# Shaping a minibinder against Armadillo repeat-containing protein 8

The target is Armadillo repeat-containing protein 8 from rosids, and the stretch used here may be just one domain of it.

Target sequence: MPTSASTHRPEDLLTRLRSANADADAKLKALREVKNQIIGNRTKKLSYIKLGAVPAVVSVLAATADDCSSVLVQSAAALGSFACGFEAGVQAVLRAGAFPHLLRLLSNSNGKVVSQLI

The site is a largely helical surface, where the target's hydrophobic L72, V73, L79, V90, L94, F99, L102, L105 and L106 lie alongside polar E87, S107 and N108. A 63-residue minibinder meets it mainly with its first helix, supported by its second.

Starting binder: NKIKEAAVKLLIEIFKTYKKKNPGSMEYLIKEVKKKLKEIEEEDPDDEELQFYVKELKKLLDS

Predicted starting complex, target first:
């Protein structure tokens, strides 16, 4: 059990998020696990912020194509979890340069593209 | 639209905290967000959950 559980370490999760070679599924799993660990846990939020997690998630958001909806949704949700009820989280999100990317997400047209496929 | 919904939810958390501390510096950002929210009301009117969060964010930005 100890050797198989090491994939949940913060450093390993962030390495996956920072990796140019990680596929969407690997990024999704890492985003979900970071989110699971920080929800309701301000100590974990702060630890992840000190490790550079917020810039890493913003970088994933910035690099992800407009049609890769699951990664876009989970990246925004993870940033929301850092920000929820936590001023230092909000500041970290803004300092990482998230705002232009959020405006981009507000203009996302994938719902309309799905209609066209029918 | 789950992508738009996730972005609106995050913006709600940002503006709840940051607007209170820096009201003058946020005017430009508020204007840009309001412009996008108007577009969403026109583009996604039947997405009830998205429109709920759009209304919540608009109330926050107008306060």
């Amino acid at each position: 059990m100890p050797t198989s559980a090491s994939t949940h370490r913060p450093e390993d999760l962030l390495t996956r998020l920072r990796s140019a070679n990680a596929d969407a599924d690997a990024k999704l799993k890492a985003l979900r696990e970071v989110k699971n660990q920080i929800i309701g846990n301000r100590t974990k939020k702060l630890s992840y912020i000190k490790l550079g997690a917020v810039p890493a998630v913003v970088s994933v958001l910035a690099a992800t194509a407009d049609d890769c909806s699951s990664v876009l949704v989970q990246s925004a949700a993870a940033l929301g979890s850092f920000a929820c009820g936590f001023e230092a989280g909000v500041q970290a999100v803004l300092r990482a340069g998230a705002f232009p990317h959020l405006l981009r997400l507000l203009s996302n047209s994938n719902g309309k593209v799905v209609s066209q496929l029918i | 639209n789950k992508i738009k919904e996730a972005a609106v939810k995050l913006l709600i958390e940002i503006f709840k905290t940051y607007k209170k501390k820096n009201p003058g510096s946020m005017e430009y950002l508020i204007k840009e967000v309001k412009k996008k929210l108007k577009e969403i009301e026109e583009e996604d009117p039947d997405d009830e959950e998205l429109q709920f969060y759009v209304k919540e964010l608009k109330k926050l930005l107008d306060s």

Every structure and binding verdict here comes from computation, not experiment. Each round makes substitutions in the current lead, initially the starting binder. Residues discussed below are the binder's if numbered under 50, and the target's otherwise.

## Round 1: I3L and V8I

Q: Say whether I3L with V8I raises predicted binding.

A: It doesn't; it lowers it. On the first helix, I3 lies against target S69, L72, V73, L105 and N108, whereas leucine misses S69 and N108. I8 leans more firmly on L106, but binder N1 loses its hydrogen bond to the N108 backbone. The branching at position 3 may matter. Neither substitution is kept.

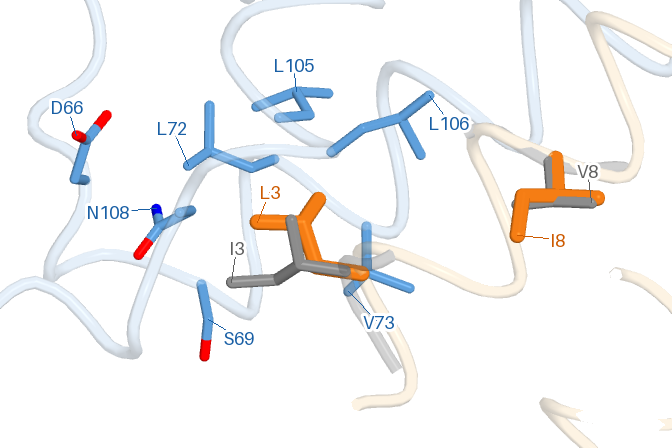
I3L and V8I near target L72, L105 and L106, with old side chains gray, new ones orange and target residues blue. Throughout, dashed lines are the polar contacts of just the one model drawn; a bond that most other predictions lack is treated as absent in the text.

## Round 2: N1K and I3H

Q: Is the N1K, I3H variant predicted to be worse at binding than the current lead?

A: Yes, worse. Lysine at the binder's tip finds no lasting partner, giving up the hydrogen bond to target N108. H3 reaches only L72 and L105, and its polar ring plausibly suits these leucines poorly. Both are dropped.

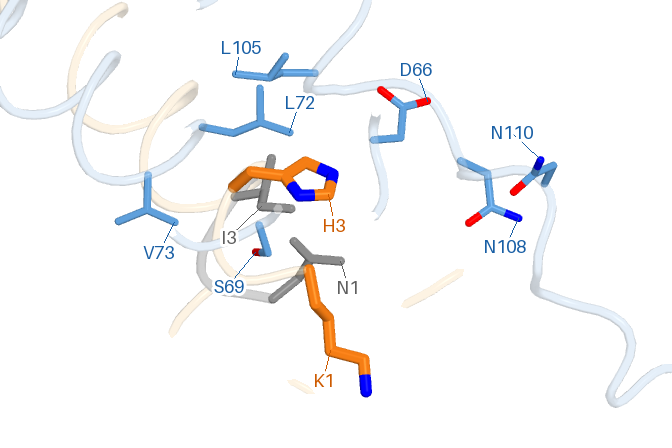
I3H and N1K near target L72, L105 and N108.

## Round 3: K4R and K21E

Q: Does the K4R, K21E variant bind less well than the current lead in the model?

A: Yes, far less well. R4 lies against target L106, as lysine does. Farther along the first helix, E21 gives up K21's salt bridge to E87 and merely grazes Q91. N1's hydrogen bond goes too, so we cannot single out a cause. The lead stands.

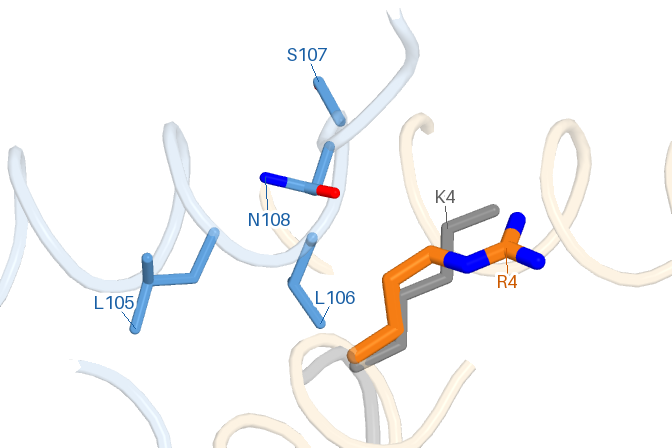
K4R near target L106, S107 and N108.

## Round 4: K36G and E43Y

Q: Would K36G with E43Y strengthen the binder's predicted grip?

A: No, it weakens it. On the second helix, K36 rests on target L106 and hydrogen-bonds to S107. Glycine loses that bond and most of the contact, and may loosen the helix. Position 43 trades a brush with K112 for contact with N108, while N1's bond disappears. Neither stays.

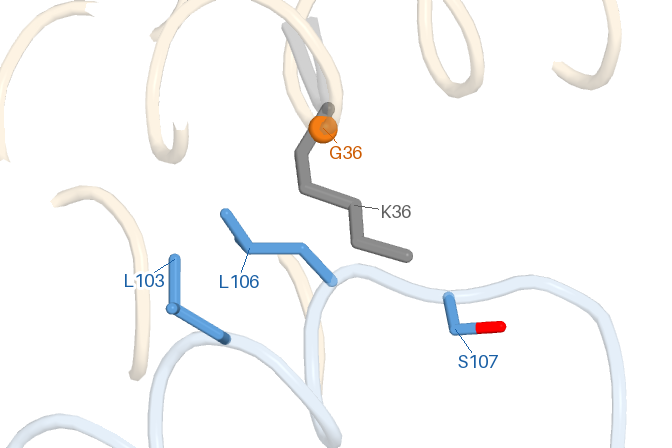
K36G near target L103, L106 and S107.

## Round 5: I14F and K36F

Q: Any predicted binding penalty from I14F with K36F?

A: Yes, a large one. F14 adds target F99 to isoleucine's partners, V90 and L94. F36 spreads over L103, L106 and S107 but cannot make lysine's hydrogen bond. Binder N1 loses its bond to N108, and I3 its contact there, so the rings may be displacing the binder. Both are discarded.

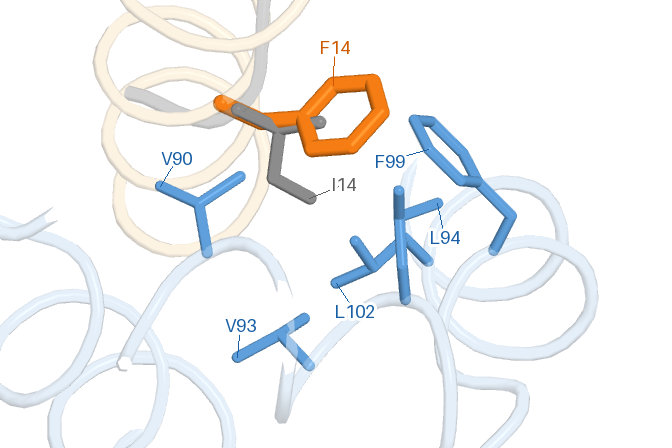
I14F among target V90, L94 and F99.

## Round 6: K21T and K36Y

Q: Say whether K21T with K36Y raises predicted binding.

A: It doesn't; binding is flat. T21 replaces the salt bridge to target E87 with a hydrogen bond. Y36 covers L103, L106 and S107 without bonding to S107. Neither lysine appears indispensable, and the tolerated ring at 36 casts suspicion on F14 in the previous round. The lead is unchanged.

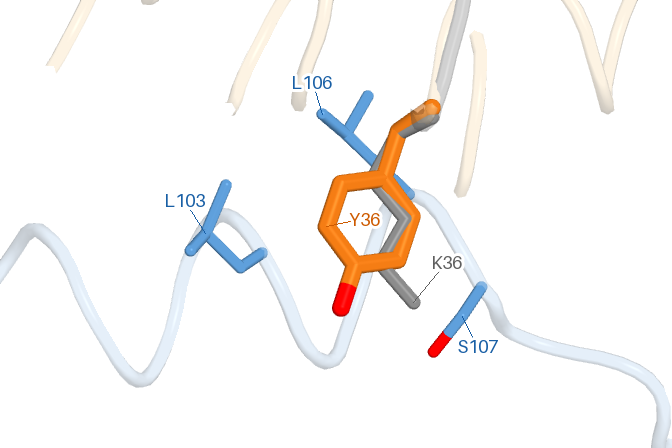
K36Y near target L103, L106 and S107.

## Round 7: L11R and E13D

Q: Is the L11R, E13D variant a worse predicted binder than the current lead?

A: Yes, far worse, and it cannot be placed reliably on the target. In the lead, L11 nestles among target F99, L102 and L106, while E13 touches A83 and C84. Burying arginine's charge among hydrophobic residues is the likelier problem, though aspartate is also a poorer helix former than glutamate. Both are dropped.

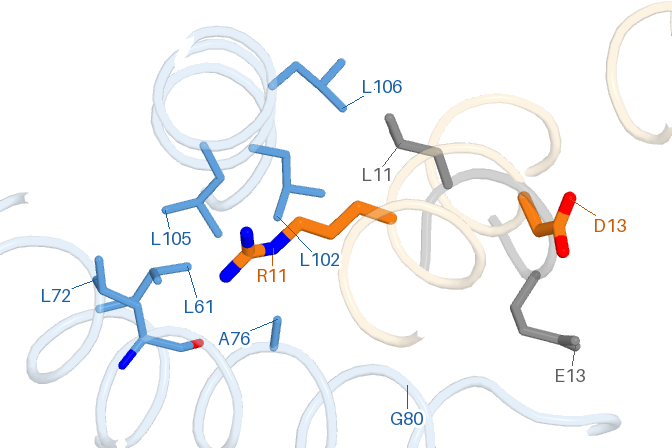
L11R and E13D, with the variant laid onto the earlier design's pose, and target G80, L102 and L106 drawn.

## Round 8: I3F and L29I

Q: Is the I3F, L29I variant expected to bind less well than the current lead?

A: Yes, less well. F3 keeps isoleucine's partners except target N108, and I29 on the second helix still meets F99. However, N1's hydrogen bond goes, as do binder A6's contact with V73 and A7's with L106. Perhaps the ring props this end of the helix away. Neither is retained.

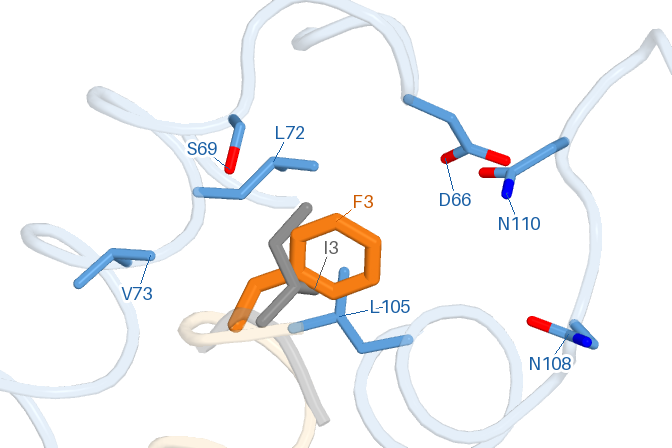
I3F near target S69, L72, V73 and L105.

## Round 9: L10Y and Y18I

Q: Would L10Y with Y18I tighten the modelled grip?

A: No, it weakens it greatly. Midway along the first helix, L10 reaches target L79 and L102, whereas tyrosine lies over A76, A77 and G80. Position 18 switches from L94 to V90, L11 loses L102, and N1's bond goes. The hydrophobic center seems to fit less well, and the lead holds.

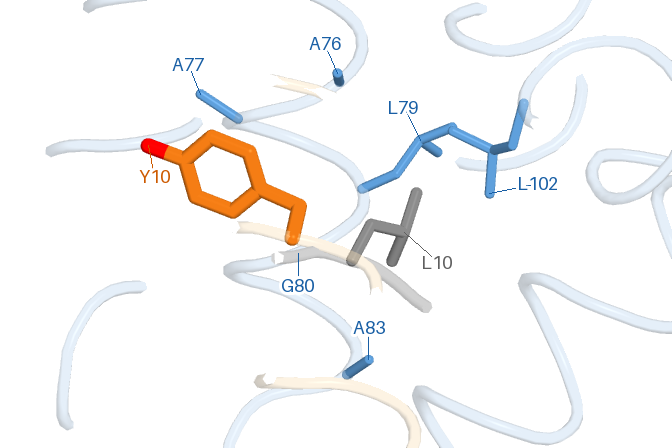
L10Y near target A76, L79, G80 and L102.

## Round 10: I3V and Y18M

Q: Any predicted binding penalty from I3V with Y18M?

A: None; it's a bonus. Valine keeps isoleucine's branching with less bulk, holding target S69, L72, L105 and N108 while giving up V73. Flexible M18 spans V90 and L94, where tyrosine meets only L94. N1's bond survives and K4 gains N108. Either substitution could be responsible, and both enter the new lead.

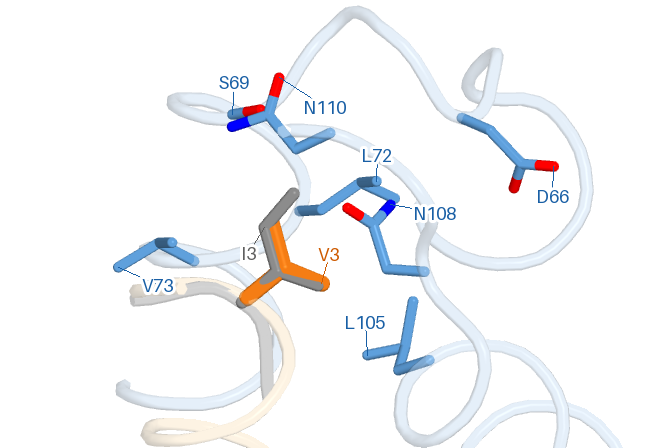
I3V near target S69, L72, L105 and N108.

## Round 11: T17I and E27D

Q: Say whether T17I with E27D raises computed binding.

A: It doesn't; binding is about level. I17, on the first helix, adds target G85 and F86 to threonine's partners, E87 and V90. Position 27 stays off the target with either acid. Wider contact need not mean a predicted gain, and neither substitution is kept.

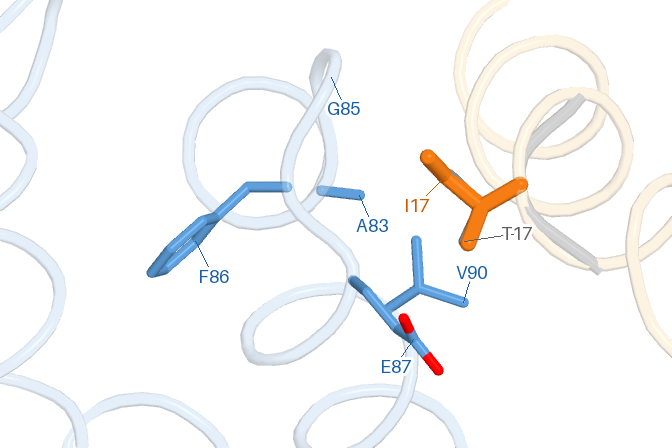
T17I near target G85, F86, E87 and V90.

## Round 12: K21M and L29P

Q: Is the K21M, L29P variant worse at binding than the current lead, as modelled?

A: Yes, worse. M21 touches target E87 and Q91 without a salt bridge, and P29 abandons F99. Binder I14 loses V90 and L94, and M18 loses L94. Proline lacks the backbone hydrogen that helices rely on, so it may distort the second helix and unsettle its neighbors. Both are dropped.

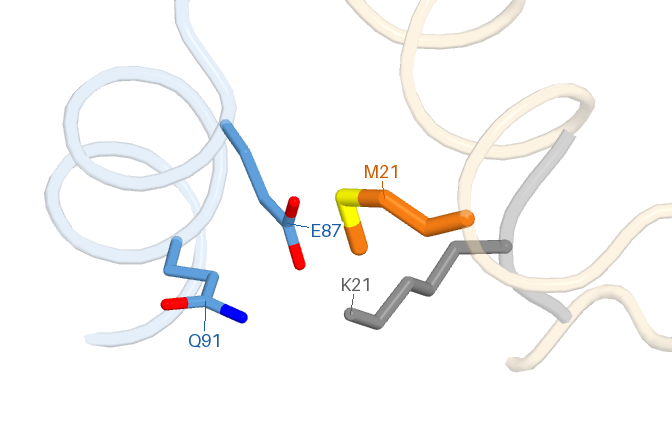
K21M near target E87 and Q91.

## Round 13: N1H and V3I

Q: Does the N1H, V3I variant bind less well than the current lead in the prediction?

A: Yes, less well. Restoring isoleucine recovers target V73, but H1 only skims N110 and forfeits the hydrogen bond to N108. That lost bond is a plausible cause, though the extra bulk at 3 could contribute. The lead keeps N1 and V3.

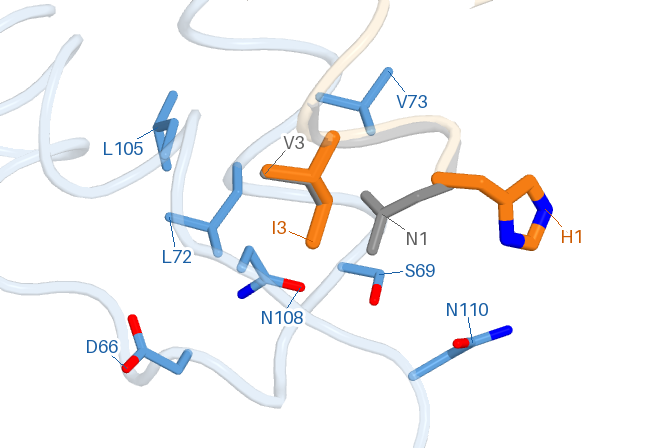
V3I and N1H near target V73, N108 and N110.

## Round 14: V3I and K4L

Q: Would V3I with K4L be expected to strengthen the grip?

A: No, it weakens it. I3 gains target V73 but loses L72 and N108. L4 retains L106 but loses lysine's contacts with polar S107 and N108, which a shorter, nonpolar side chain probably suits less well. N1's bond also goes. Neither substitution stays.

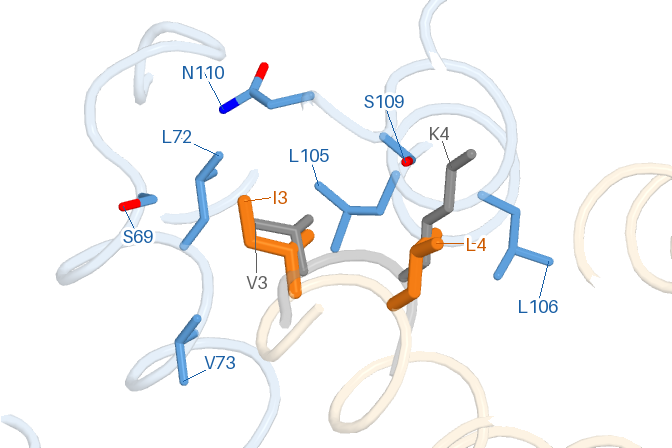
V3I and K4L near target V73, L105 and L106.

## Round 15: A7V and I40L

Q: Any computed binding penalty from A7V with I40L?

A: Yes, a penalty. A7 sits against target L105 and L106, and valine also reaches L102. Yet binder L11 loses L102, N1 loses its bond, and L40 on the second helix has only a faint hold on isoleucine's partner, L106. Position 7 may have little spare room. Both are discarded.

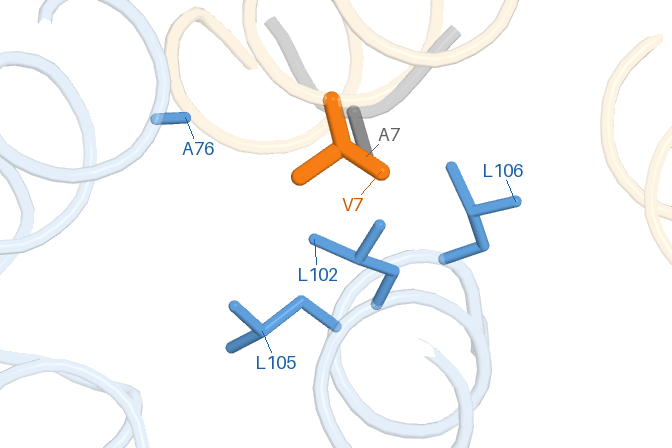
A7V near target L102, L105 and L106.

## Round 16: N1R and L10M

Q: Say whether N1R with L10M raises predicted binding.

A: It doesn't; it lowers it sharply. R1 makes no persistent contact, so the bond to target N108 is gone. M10 adds G80 and V93 to L79 and L102, but L11 loses L102 and I14 loses V90 and L94. Like tyrosine, methionine at 10 may disturb its neighbors' fit. The lead stands.

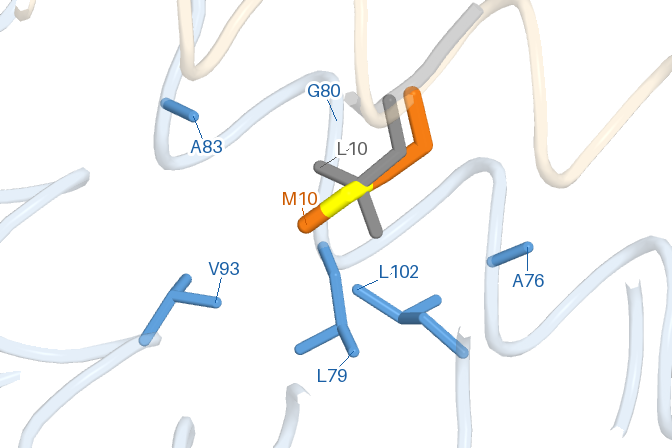
L10M near target L79, G80, V93 and L102.

## Round 17: K21E and L29E

Q: Is the K21E, L29E variant predicted to be worse at binding than the current lead?

A: No, it's better. E21 gives up the salt bridge and lies against target E87, placing like charges close together. E29 still meets F99, presumably through its carbon stem, and binder M26 gains L94. That contact may help, but the contacts do not really explain the gain. K21E also appears in round 3's steep predicted loss, so context seems to matter. Both substitutions join the new lead.

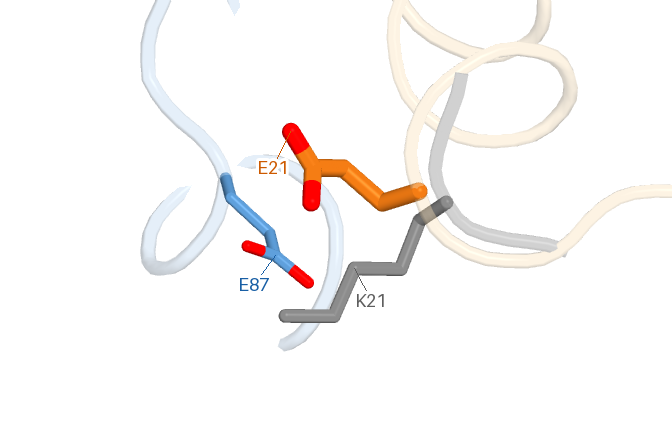
K21E beside target E87.

## Round 18: M18R and E32L

Q: Is the M18R, E32L variant expected to bind less well than the current lead?

A: Yes, less well. R18 forms a salt bridge with target E87 and keeps V90, but leaves L94. On the second helix, L32 keeps L103 and loses F99, while I14 loses V90. The new charge pair apparently fails to repay the lost hydrophobic contact. Neither is kept.

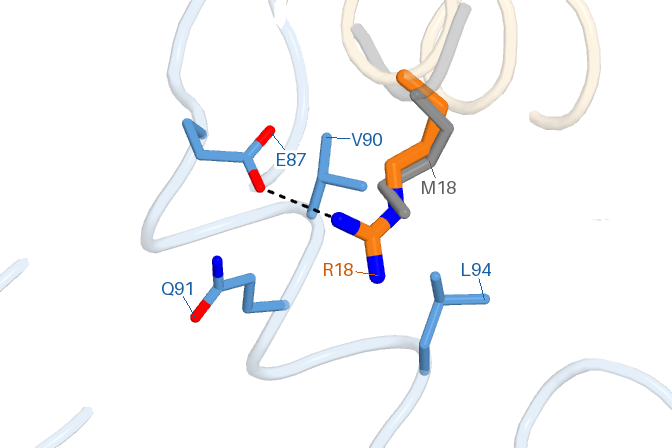
M18R near target E87, V90 and L94.

## Round 19: K4R and T17I

Q: Would K4R with T17I strengthen the predicted grip?

A: No, it stays roughly where it was. R4 keeps target L106 and N108 and adds a hydrogen bond to the N108 backbone. I17 adds G85 to E87 and V90. Both seem tolerated, but the lead is unchanged.

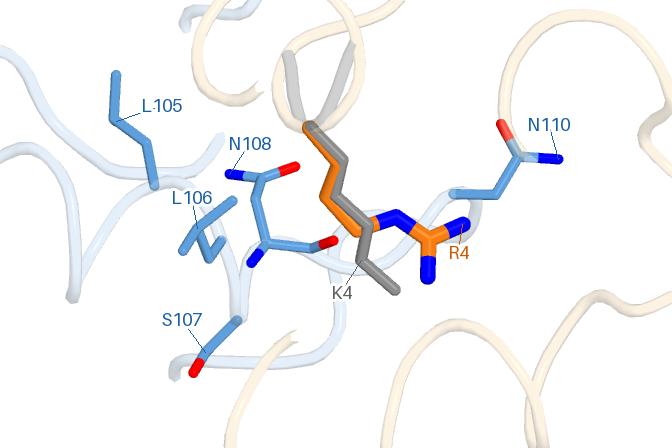
K4R near target L106 and N108.

## What this target wants from a binder

The best design is the round 17 lead, carrying I3V, Y18M, K21E and L29E. It is predicted to bind far better than the starting binder, and its interface is modelled with confidence.

Final binder: NKVKEAAVKLLIEIFKTMKKENPGSMEYEIKEVKKKLKEIEEEDPDDEELQFYVKELKKLLDS

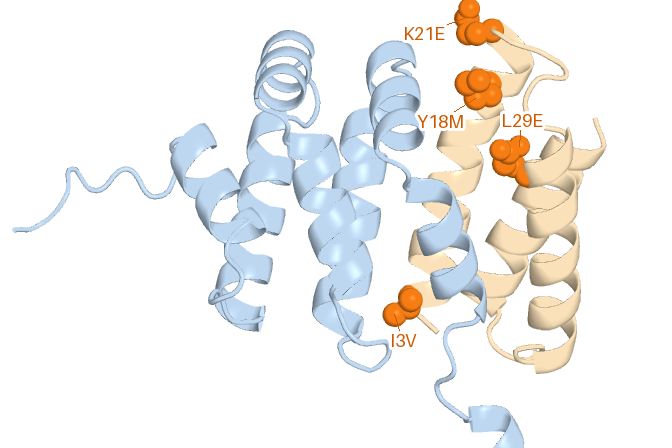
The whole final complex, with the target pale blue, the binder pale orange and side chains that differ from the start as orange spheres.

Substitutions come in pairs throughout, so preferences at single positions are inferences. The predictions favor a hydrophobic stripe on the binder's first helix: compact V3 by target L72 and L105, small A7 against L105 and L106, L10 and L11 around L102, and I14 and flexible M18 across V90 and L94. The second helix supports it, with E29, E32 and V33 on F99, and K36 and I40 on L106.

They also favor asparagine at position 1, hydrogen-bonded to the target's N108 backbone. Every variant seen to lose that bond is predicted to bind worse, although keeping it guarantees nothing. Positions 4, 17, 21 and 36 allow more variety, and the salt bridge to E87 appears optional.

The predictions argue against extra bulk at 3, 7 or 14, replacing leucine at 10, charge at 11 or 18, and glycine or proline in the second helix. Above all, they favor side chains that fit without costing their neighbors contact with the target.